Study Guide: A Nanobody on a NUDIX Domain Protein

The surface that the binder covers on its target, a NUDIX domain-containing protein from Eubacteriales, is mostly strand edges and loops. It mixes histidines, exposed backbone, a greasy patch and charges of both signs. NUDIX proteins are typically hydrolases acting on nucleotide-like molecules. The binder is a nanobody, numbered sequentially along the chain shown. Structures and binding changes alike are computed, not measured in any experiment.

Target sequence: MNRHFTVSIYVVNNNRVLLHKHKKAQILLPVGGHIELNELPEETAKREALEETGIEIELYDIDSLKDKNIDNEREKVLINPIHTIWGEIEKGHEHIDFVFYATSMTDELRPQEDESLNLRWYSEKELKEIKDHLLKDVYYMAQEAIELCRCKKK

Starting binder, the first template: QVQLQESGGGLVQAGGSLRLSCAVSGSSIRDLTIDWYRQAPGKQRELVASLNIFGQTNYADSVKGRFTITRDNAKNTVYLQMNSLKPEDTAVYYCHAILLAGSFRHDYREYWGQGTQVTVSS

Co-folded model of the target and the binder:
Amino acid sequence: MNRHFTVSIYVVNNNRVLLHKHKKAQILLPVGGHIELNELPEETAKREALEETGIEIELYDIDSLKDKNIDNEREKVLINPIHTIWGEIEKGHEHIDFVFYATSMTDELRPQEDESLNLRWYSEKELKEIKDHLLKDVYYMAQEAIELCRCKKK
Amino acid sequence: QVQLQESGGGLVQAGGSLRLSCAVSGSSIRDLTIDWYRQAPGKQRELVASLNIFGQTNYADSVKGRFTITRDNAKNTVYLQMNSLKPEDTAVYYCHAILLAGSFRHDYREYWGQGTQVTVSS
């Protein structure tokens, strides 16, 4: 049994969500990657977004214990993923994916030199136009991210 | 485990046609992005044609309008139809597949066929 922990991040700016076309698979995906040894999921989400897009993000916190001021010197409440998904690529190789939504202050993309260059922002309308060429969960979560991040602006 | 078996290579005169086949076992081709790559002597391996899980295709500029990638789900086989062949199309052609993990797409598996020689004579 080989179980990996990963993050996926749907980054929203100006009612548009950031997707990239996976170079080898040629399908649209959110940014993300494996959680490294000794990283918190929040740290992975911010690191992967910065490396892949050049953008600093603020993670969406839907309803967490952070508002209850229960942090202490040894423990902090973390931002919850919006969704957590188990998957299996092949027998004995599993992933637990923590799905985060996030906002950014800028839509200016500056990926690191060695990262993929097929990044693009998609509006709700554009996502709908290409729905048949998106994985069902990517379509749902991309739309939900736009909706939730729009509503959160208060 | 996914395995890829190419066939259909050979010698053909310039202007002729050839169809390569890539038979897939161990997975449905509906779950795979299937590509054709080629490598000419002394050159780097290059992407020729790609067919993703949604049926969208992409072609190298050098083959657009001449080559067509298709699939037959019932036979679990991908084809590369090569028309109007030129001597510069001479290469070993490789079938290549990408299998993405269900919910996590940043970890994937790559599979390569053994290659089939295509030689286009003047």
């Amino acid at each position: 049994m080989n179980r990996h922990f990963t993050v996926s991040i749907y980054v929203v700016n100006n009612n548009r969500v950031l997707l990239h076309k996976h170079k080898k698979a040629q399908i649209l995906l959110p940014v993300g990657g494996h959680i490294e040894l000794n990283e918190l999921p929040e740290e992975t989400a911010k690191r992967e977004a910065l490396e892949e897009t050049g953008i600093e993000i603020e993670l969406y916190d839907i309803d967490s214990l952070k508002d209850k001021n229960i942090d202490n010197e040894r423990e902090k409440v973390l931002i919850n993923p919006i969704h957590t998904i188990w998957g299996e690529i092949e027998k004995g190789h599993e992933h637990i994916d923590f799905v985060f939504y996030a906002t950014s202050m800028t839509d200016e993309l500056r990926p690191q030199e060695d990262e993929s260059l097929n990044l693009r922002w998609y509006s709700e309308k554009e996502l709908k136009e290409i729905k048949d060429h998106l994985l069902k969960d990517v379509y749902y979560m991309a739309q939900e991210a736009i909706e939730l991040c729009r509503c959160k602006k208060k | 485990q996914v395995q890829l078996q190419e066939s259909g290579g050979g010698l053909v005169q310039a202007g002729g046609s050839l169809r390569l086949s890539c038979a897939v076992s161990g997975s449905s081709i509906r779950d795979l992005t299937i590509d054709w790559y080629r490598q000419a002597p002394g050159k780097q391996r290059e992407l020729v044609a790609s067919l993703n899980i949604f049926g969208q295709t992409n072609y190298a500029d050098s083959v657009k309008g001449r080559f067509t990638i298709t699939r037959d789900n019932a036979k679990n086989t991908v084809y590369l139809q090569m028309n109007s062949l030129k001597p510069e199309d001479t290469a070993v052609y490789y079938c290549h597949a990408i299998l993405l993990a269900g919910s996590f797409r940043h970890d994937y598996r790559e599979y390569w066929g053994q290659g089939t020689q295509v030689t286009v004579s003047s």

In the starting model, binder F54 (CDR2) sits on target I27, H133, L134 and L135, while T33 (CDR1) and N52 (CDR2) hydrogen-bond to the target's backbone at A25 and Q26. From CDR3, binder E110 pairs with target K24, R109 with E90 and R105 with D137. Each round tests mutations on the current template, which changes only when a variant is a better predicted binder.

1. Q: Two CDR3 residues change together, D107N and Y111R. How does the variant compare with the template?
A: It is about as good a predicted binder, so the template stays. D107 touches target H34 and H95 and hydrogen-bonds to H95; N107 keeps only H34. Y111 hardly meets target E90, whereas R111 forms a salt bridge with it. The new charge pair may offset the lost contacts, but the two effects are not separated.

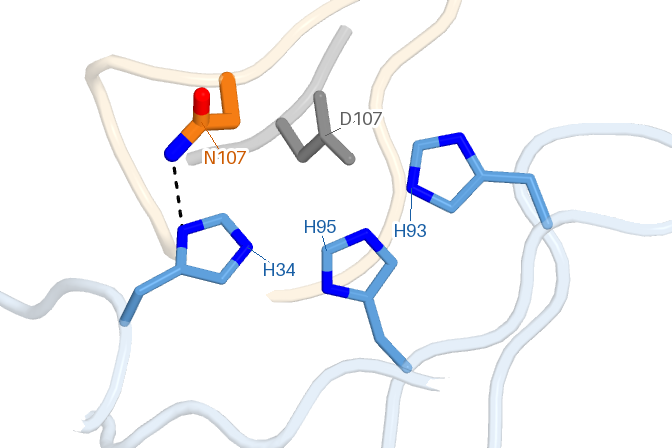
Close-up of D107N near target H34, H93 and H95, with the old side chain gray, the new one orange and the target's residues blue. Only one of the repeated predictions is pictured each time, with dashes for its possible hydrogen bonds; a bond that most other predictions lack is treated as absent in the text.

2. Q: What do Q56F in CDR2 and Y108D in CDR3 do together?
A: The pair is a far poorer predicted binder and is dropped. In the template, Q56 hydrogen-bonds to target H133 and Y108 lies against H22 and K24. The variant's model is too uncertain to read new contacts from. F56 cannot hydrogen-bond through its side chain as Q56 does, which may contribute, but neither mutation can be blamed alone.

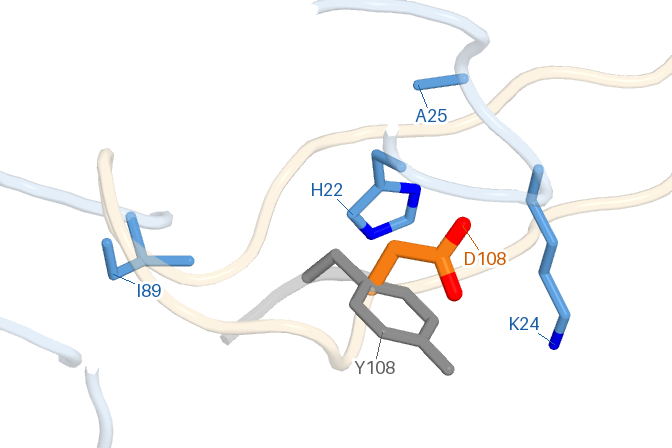
Close-up of Y108D, with target H22, K24, A25 and I89.

3. Q: Y111R returns, now beside E110R. What happens?
A: This double mutant is a poorer predicted binder, and the template is kept. E110 has a salt bridge with target K24; R110 instead puts a second positive charge near that lysine. R111 again pairs with target E90. Since Y111R also appears in round 1 without a net loss, the repulsion at K24 is the likelier problem.

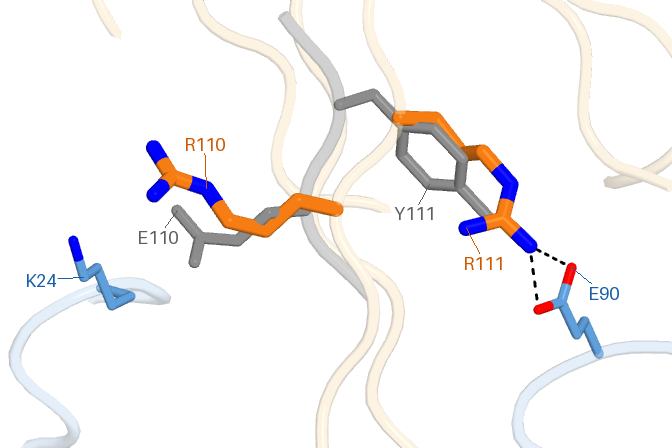
Close-up of E110R and Y111R, with target K24 and E90.

4. Q: H106 in CDR3 sits by the target's glycine-rich strand. What does H106R do?
A: Binding is predicted to be about the same, so the template does not change. H106 hydrogen-bonds to the backbone of target P30 and G32. R106 keeps the G32 bond, loses the one to P30, touches G33 and gains a salt bridge with target E52. Gain and loss seem to balance.

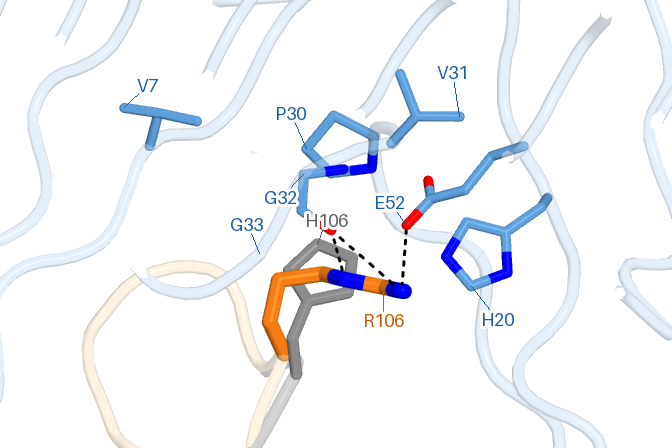
Close-up of H106R, with target V7, H20, P30, V31, G32, G33 and E52.

5. Q: Two small CDR3 residues grow larger: A101L and S103K. Better or worse?
A: The double mutant is a better predicted binder and becomes the template. A101 touches target I89; L101 reaches I89 and E90. S103 meets I85, while K103 forms a salt bridge with target D137 and lies along L29 and V138. Added greasy surface and a matched charge plausibly help, but the whole pose shifts too, so credit cannot be divided.

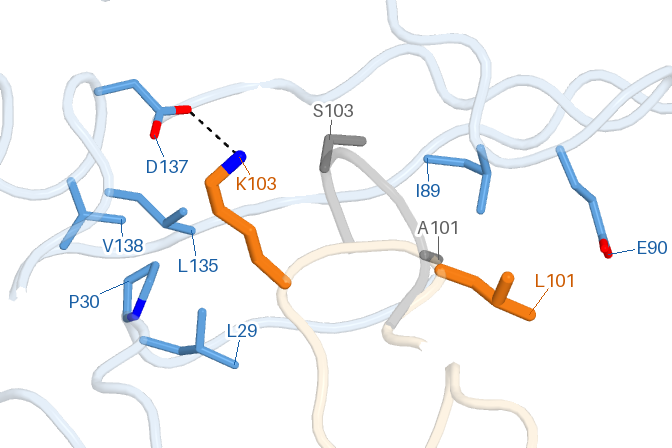
Close-up of S103K and A101L, the old binder laid onto the new pose, with target residues including I89, E90, D137 and V138.

6. Q: F54T in CDR2 is paired with I98W in CDR3. How does the template respond?
A: Badly: the variant is a far poorer predicted binder, and the template stands. T54 gains a hydrogen bond to the backbone of target H133 and still touches L134 and L135, but F54's contact with I27 is gone. W98 keeps K24 and loses A25, and binder E110 loses its salt bridge with K24. Threonine offers less greasy surface than phenylalanine, a possible cause, though the bulky tryptophan may matter as much.

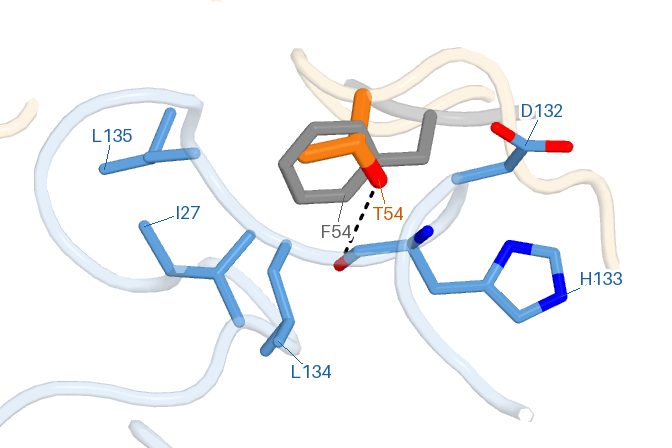
Close-up of F54T, with target I27, D132, H133, L134 and L135.

7. Q: L100M swaps one greasy CDR3 side chain for another. Does it matter?
A: Yes, M100 gives a better predicted binder, and it joins the template. The contacts do not explain why. L100 touches target H22, A25, I27 and L29, whereas M100 keeps only H22 and A25. As the only mutation made, it does earn the credit.

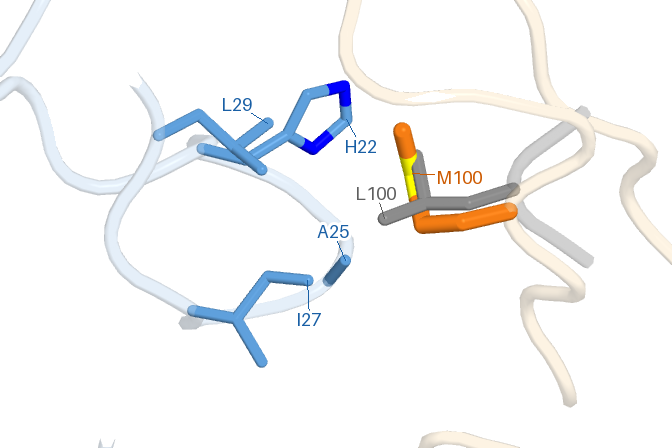
Close-up of L100M, with target H22, A25, I27 and L29.

8. Q: What if D107 in CDR3 is cut back by D107A?
A: The result is a poorer predicted binder, so D107 remains in the template. D107 hydrogen-bonds to target H34 and rests against it; A107 has no steady contact with the target. Binder F104 moves onto H34 but gives up V7. Alanine is probably too small and too plain to replace what is lost.

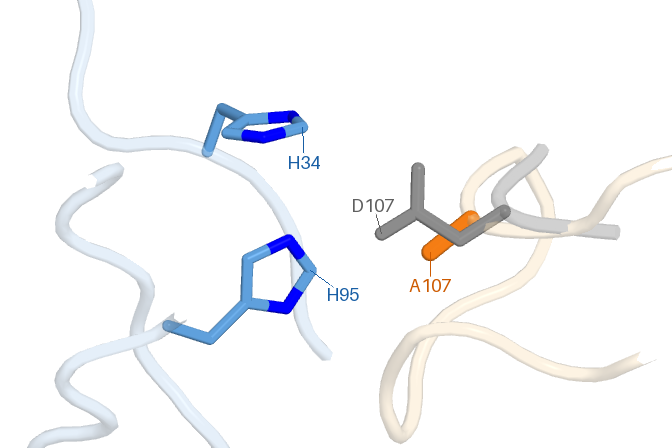
Close-up of D107A, with target H34 and H95.

9. Q: F54W keeps an aromatic ring in CDR2, while R105D reverses a charge in CDR3. What is the outcome?
A: Together they make a far poorer predicted binder, and the template is unchanged. W54 touches the same four target residues as F54: I27, H133, L134 and L135. In the template, R105 forms salt bridges with target E48 and E52; D105 loses both and lies near another acid, E115. The charge reversal is the likelier culprit, but F54W is not cleared.

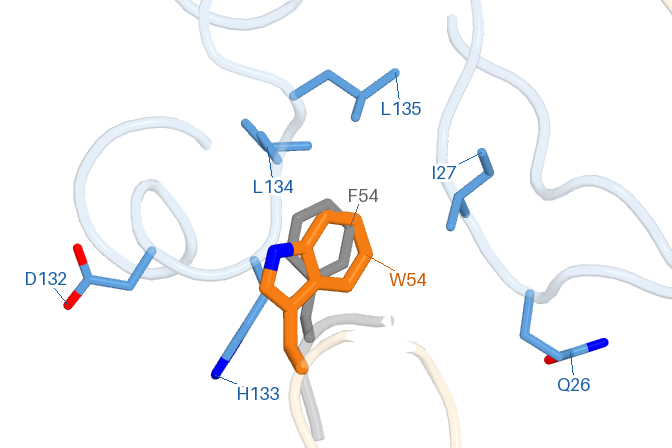
Close-up of F54W, with target Q26, I27, D132, H133, L134 and L135.

10. Q: Can tyrosines serve in CDR2, through N52Y and F54Y?
A: Not according to the model, which rates the pair a far poorer predicted binder; the template stays. N52 hydrogen-bonds to the backbone of target Q26, and Y52 only touches that residue. Y54 gains a hydrogen bond to the same backbone but leaves L134 and L135. Tyrosine's polar hydroxyl may suit those leucines less well, though the two changes are not tested apart.

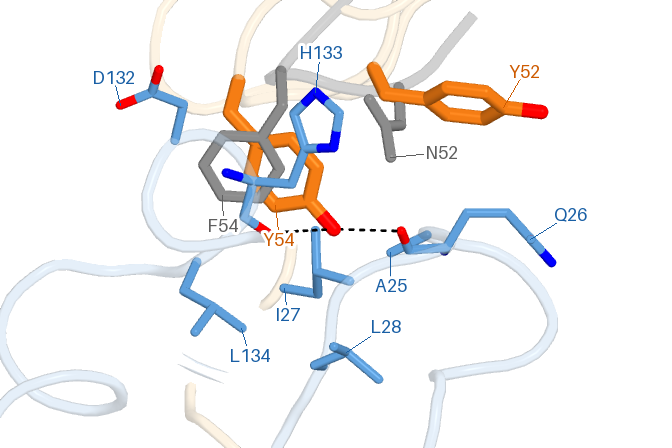
Close-up of F54Y and N52Y, with target residues including A25, Q26, I27, H133 and L134.

11. Q: In CDR3, I98V trims a side chain and F104Q turns a greasy one polar. What follows?
A: The pair is a better predicted binder and becomes the template. V98 keeps I98's contacts with target K24 and A25. F104 touches T6, V7, G32, G33 and H95; Q104 gives up some of that packing but hydrogen-bonds to S8, D97 and the backbone of V7 and G33. A polar side chain seems to suit this polar strand surface, though I98V may contribute.

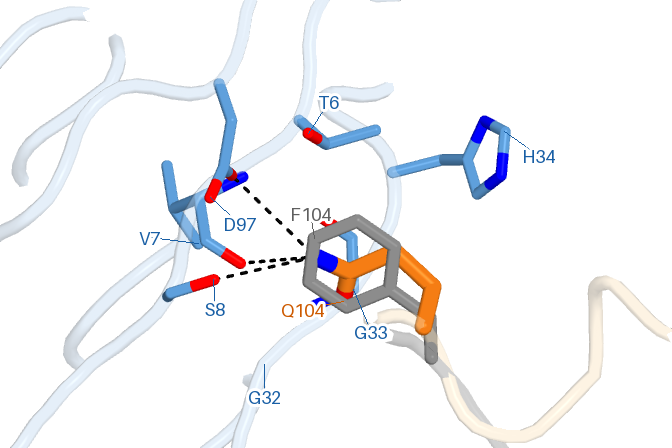
Close-up of F104Q, with target T6, V7, S8, G32, G33, H34 and D97.

12. Q: T33W puts a large ring in CDR1. Is more contact area better here?
A: No, this single mutation gives a far poorer predicted binder, and T33 stays in the template. W33 touches target A25, Q26 and I27, more residues than T33 does, but loses T33's hydrogen bond to the A25 backbone. Binder N52 also loses its bond to the Q26 backbone. The ring is probably too bulky for this spot.

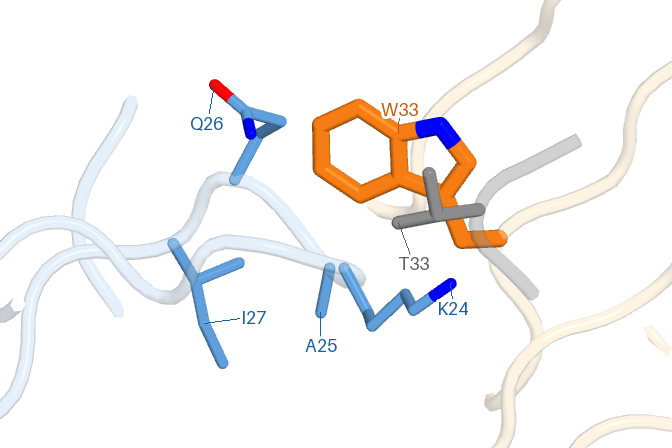
Close-up of T33W, with target K24, A25, Q26 and I27.

13. Q: What if two polar side chains are removed, with T33G in CDR1 and Q56G in CDR2?
A: The variant is a poorer predicted binder, so the template holds. G33 has no steady contact where T33 bonds to the backbone of target A25, and G56 scarcely meets H133, to which Q56 hydrogen-bonds. Glycine has no side chain to make either bond, which probably accounts for the loss, in shares unknown.

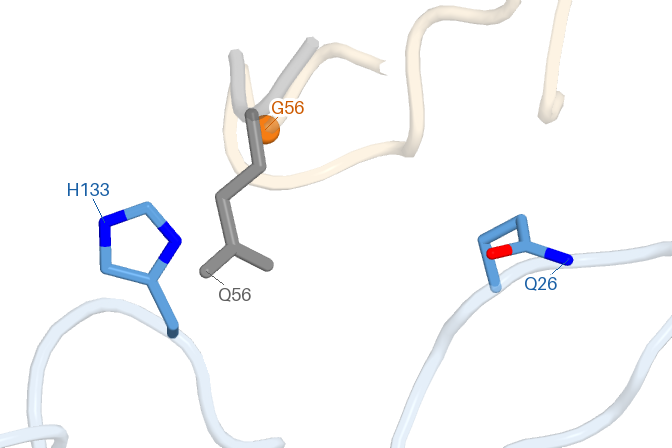
Close-up of Q56G, with target Q26 and H133.

14. Q: F54S in CDR2 joins Y108R in CDR3. Where does that leave binding?
A: Far poorer, by prediction, and the template is retained. F54 covers target I27, H133, L134 and L135, and Y108 covers H22 and K24. No reliable model of the variant exists to show what replaces them. Serine is small and polar beside a greasy patch, and arginine shares lysine's charge near K24; either could hurt.

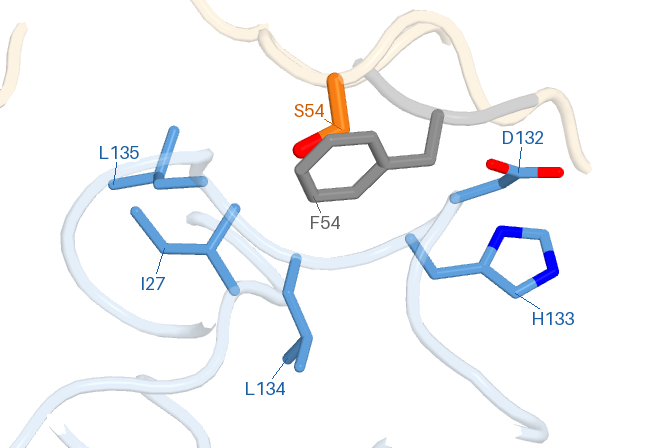
Close-up of F54S, with target I27, D132, H133, L134 and L135.

15. Q: S50A in CDR2 accompanies D107I in CDR3. Does losing D107's polar group cost anything?
A: No clear change is predicted; the two bind about equally well, and the template stays. S50 barely reaches target Q26, and A50 has no steady contact. I107 loses D107's hydrogen bond to H34 but still covers H34 and H95. That retained contact may make up for the lost bond.

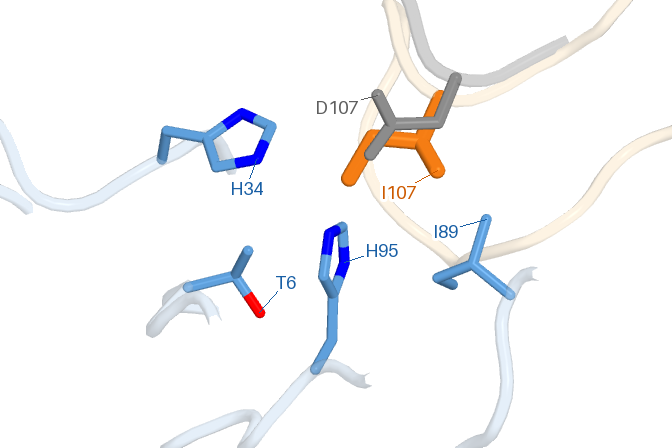
Close-up of D107I, with target T6, H34, I89 and H95.

The overall best is the template set in round 11, carrying I98V, L100M, A101L, S103K and F104Q. It is a far better predicted binder than the starting design.

Final binder: QVQLQESGGGLVQAGGSLRLSCAVSGSSIRDLTIDWYRQAPGKQRELVASLNIFGQTNYADSVKGRFTITRDNAKNTVYLQMNSLKPEDTAVYYCHAVLMLGKQRHDYREYWGQGTQVTVSS

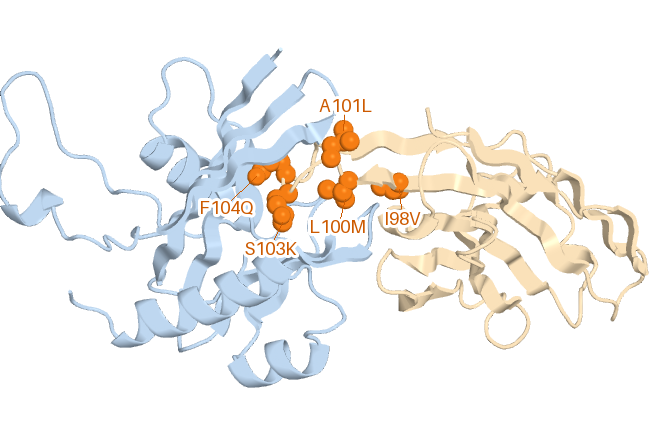
The whole final complex, target pale blue and binder pale orange, with the side chains that differ from the start as orange spheres.

What does this target want from a binder? The predictions favor phenylalanine at binder position 54, over target I27 and the 133–135 loop: T, W, Y and S all accompany large losses there, though always with a second mutation. Position 33 favors a small side chain that can hydrogen-bond to the A25 backbone; tryptophan alone is strongly disfavored, and glycine fares poorly in a pair. N52 and Q56 look worth keeping for their hydrogen bonds, on evidence from paired changes only.

In CDR3, charge should match the target. The predictions favor lysine at 103 near D137, arginine at 105 near E48 and E52, and glutamate at 110 near K24, and they warn against reversing the last two, again from pairs. Y108 is best left alone. Position 104 appears to welcome a polar side chain, and 100 favors methionine. Position 107 needs a side chain that covers H34: asparagine and isoleucine are tolerated in pairs, while alanine is not. Above all, avoid trading a well-placed hydrogen bond for bulk, or placing like charges together.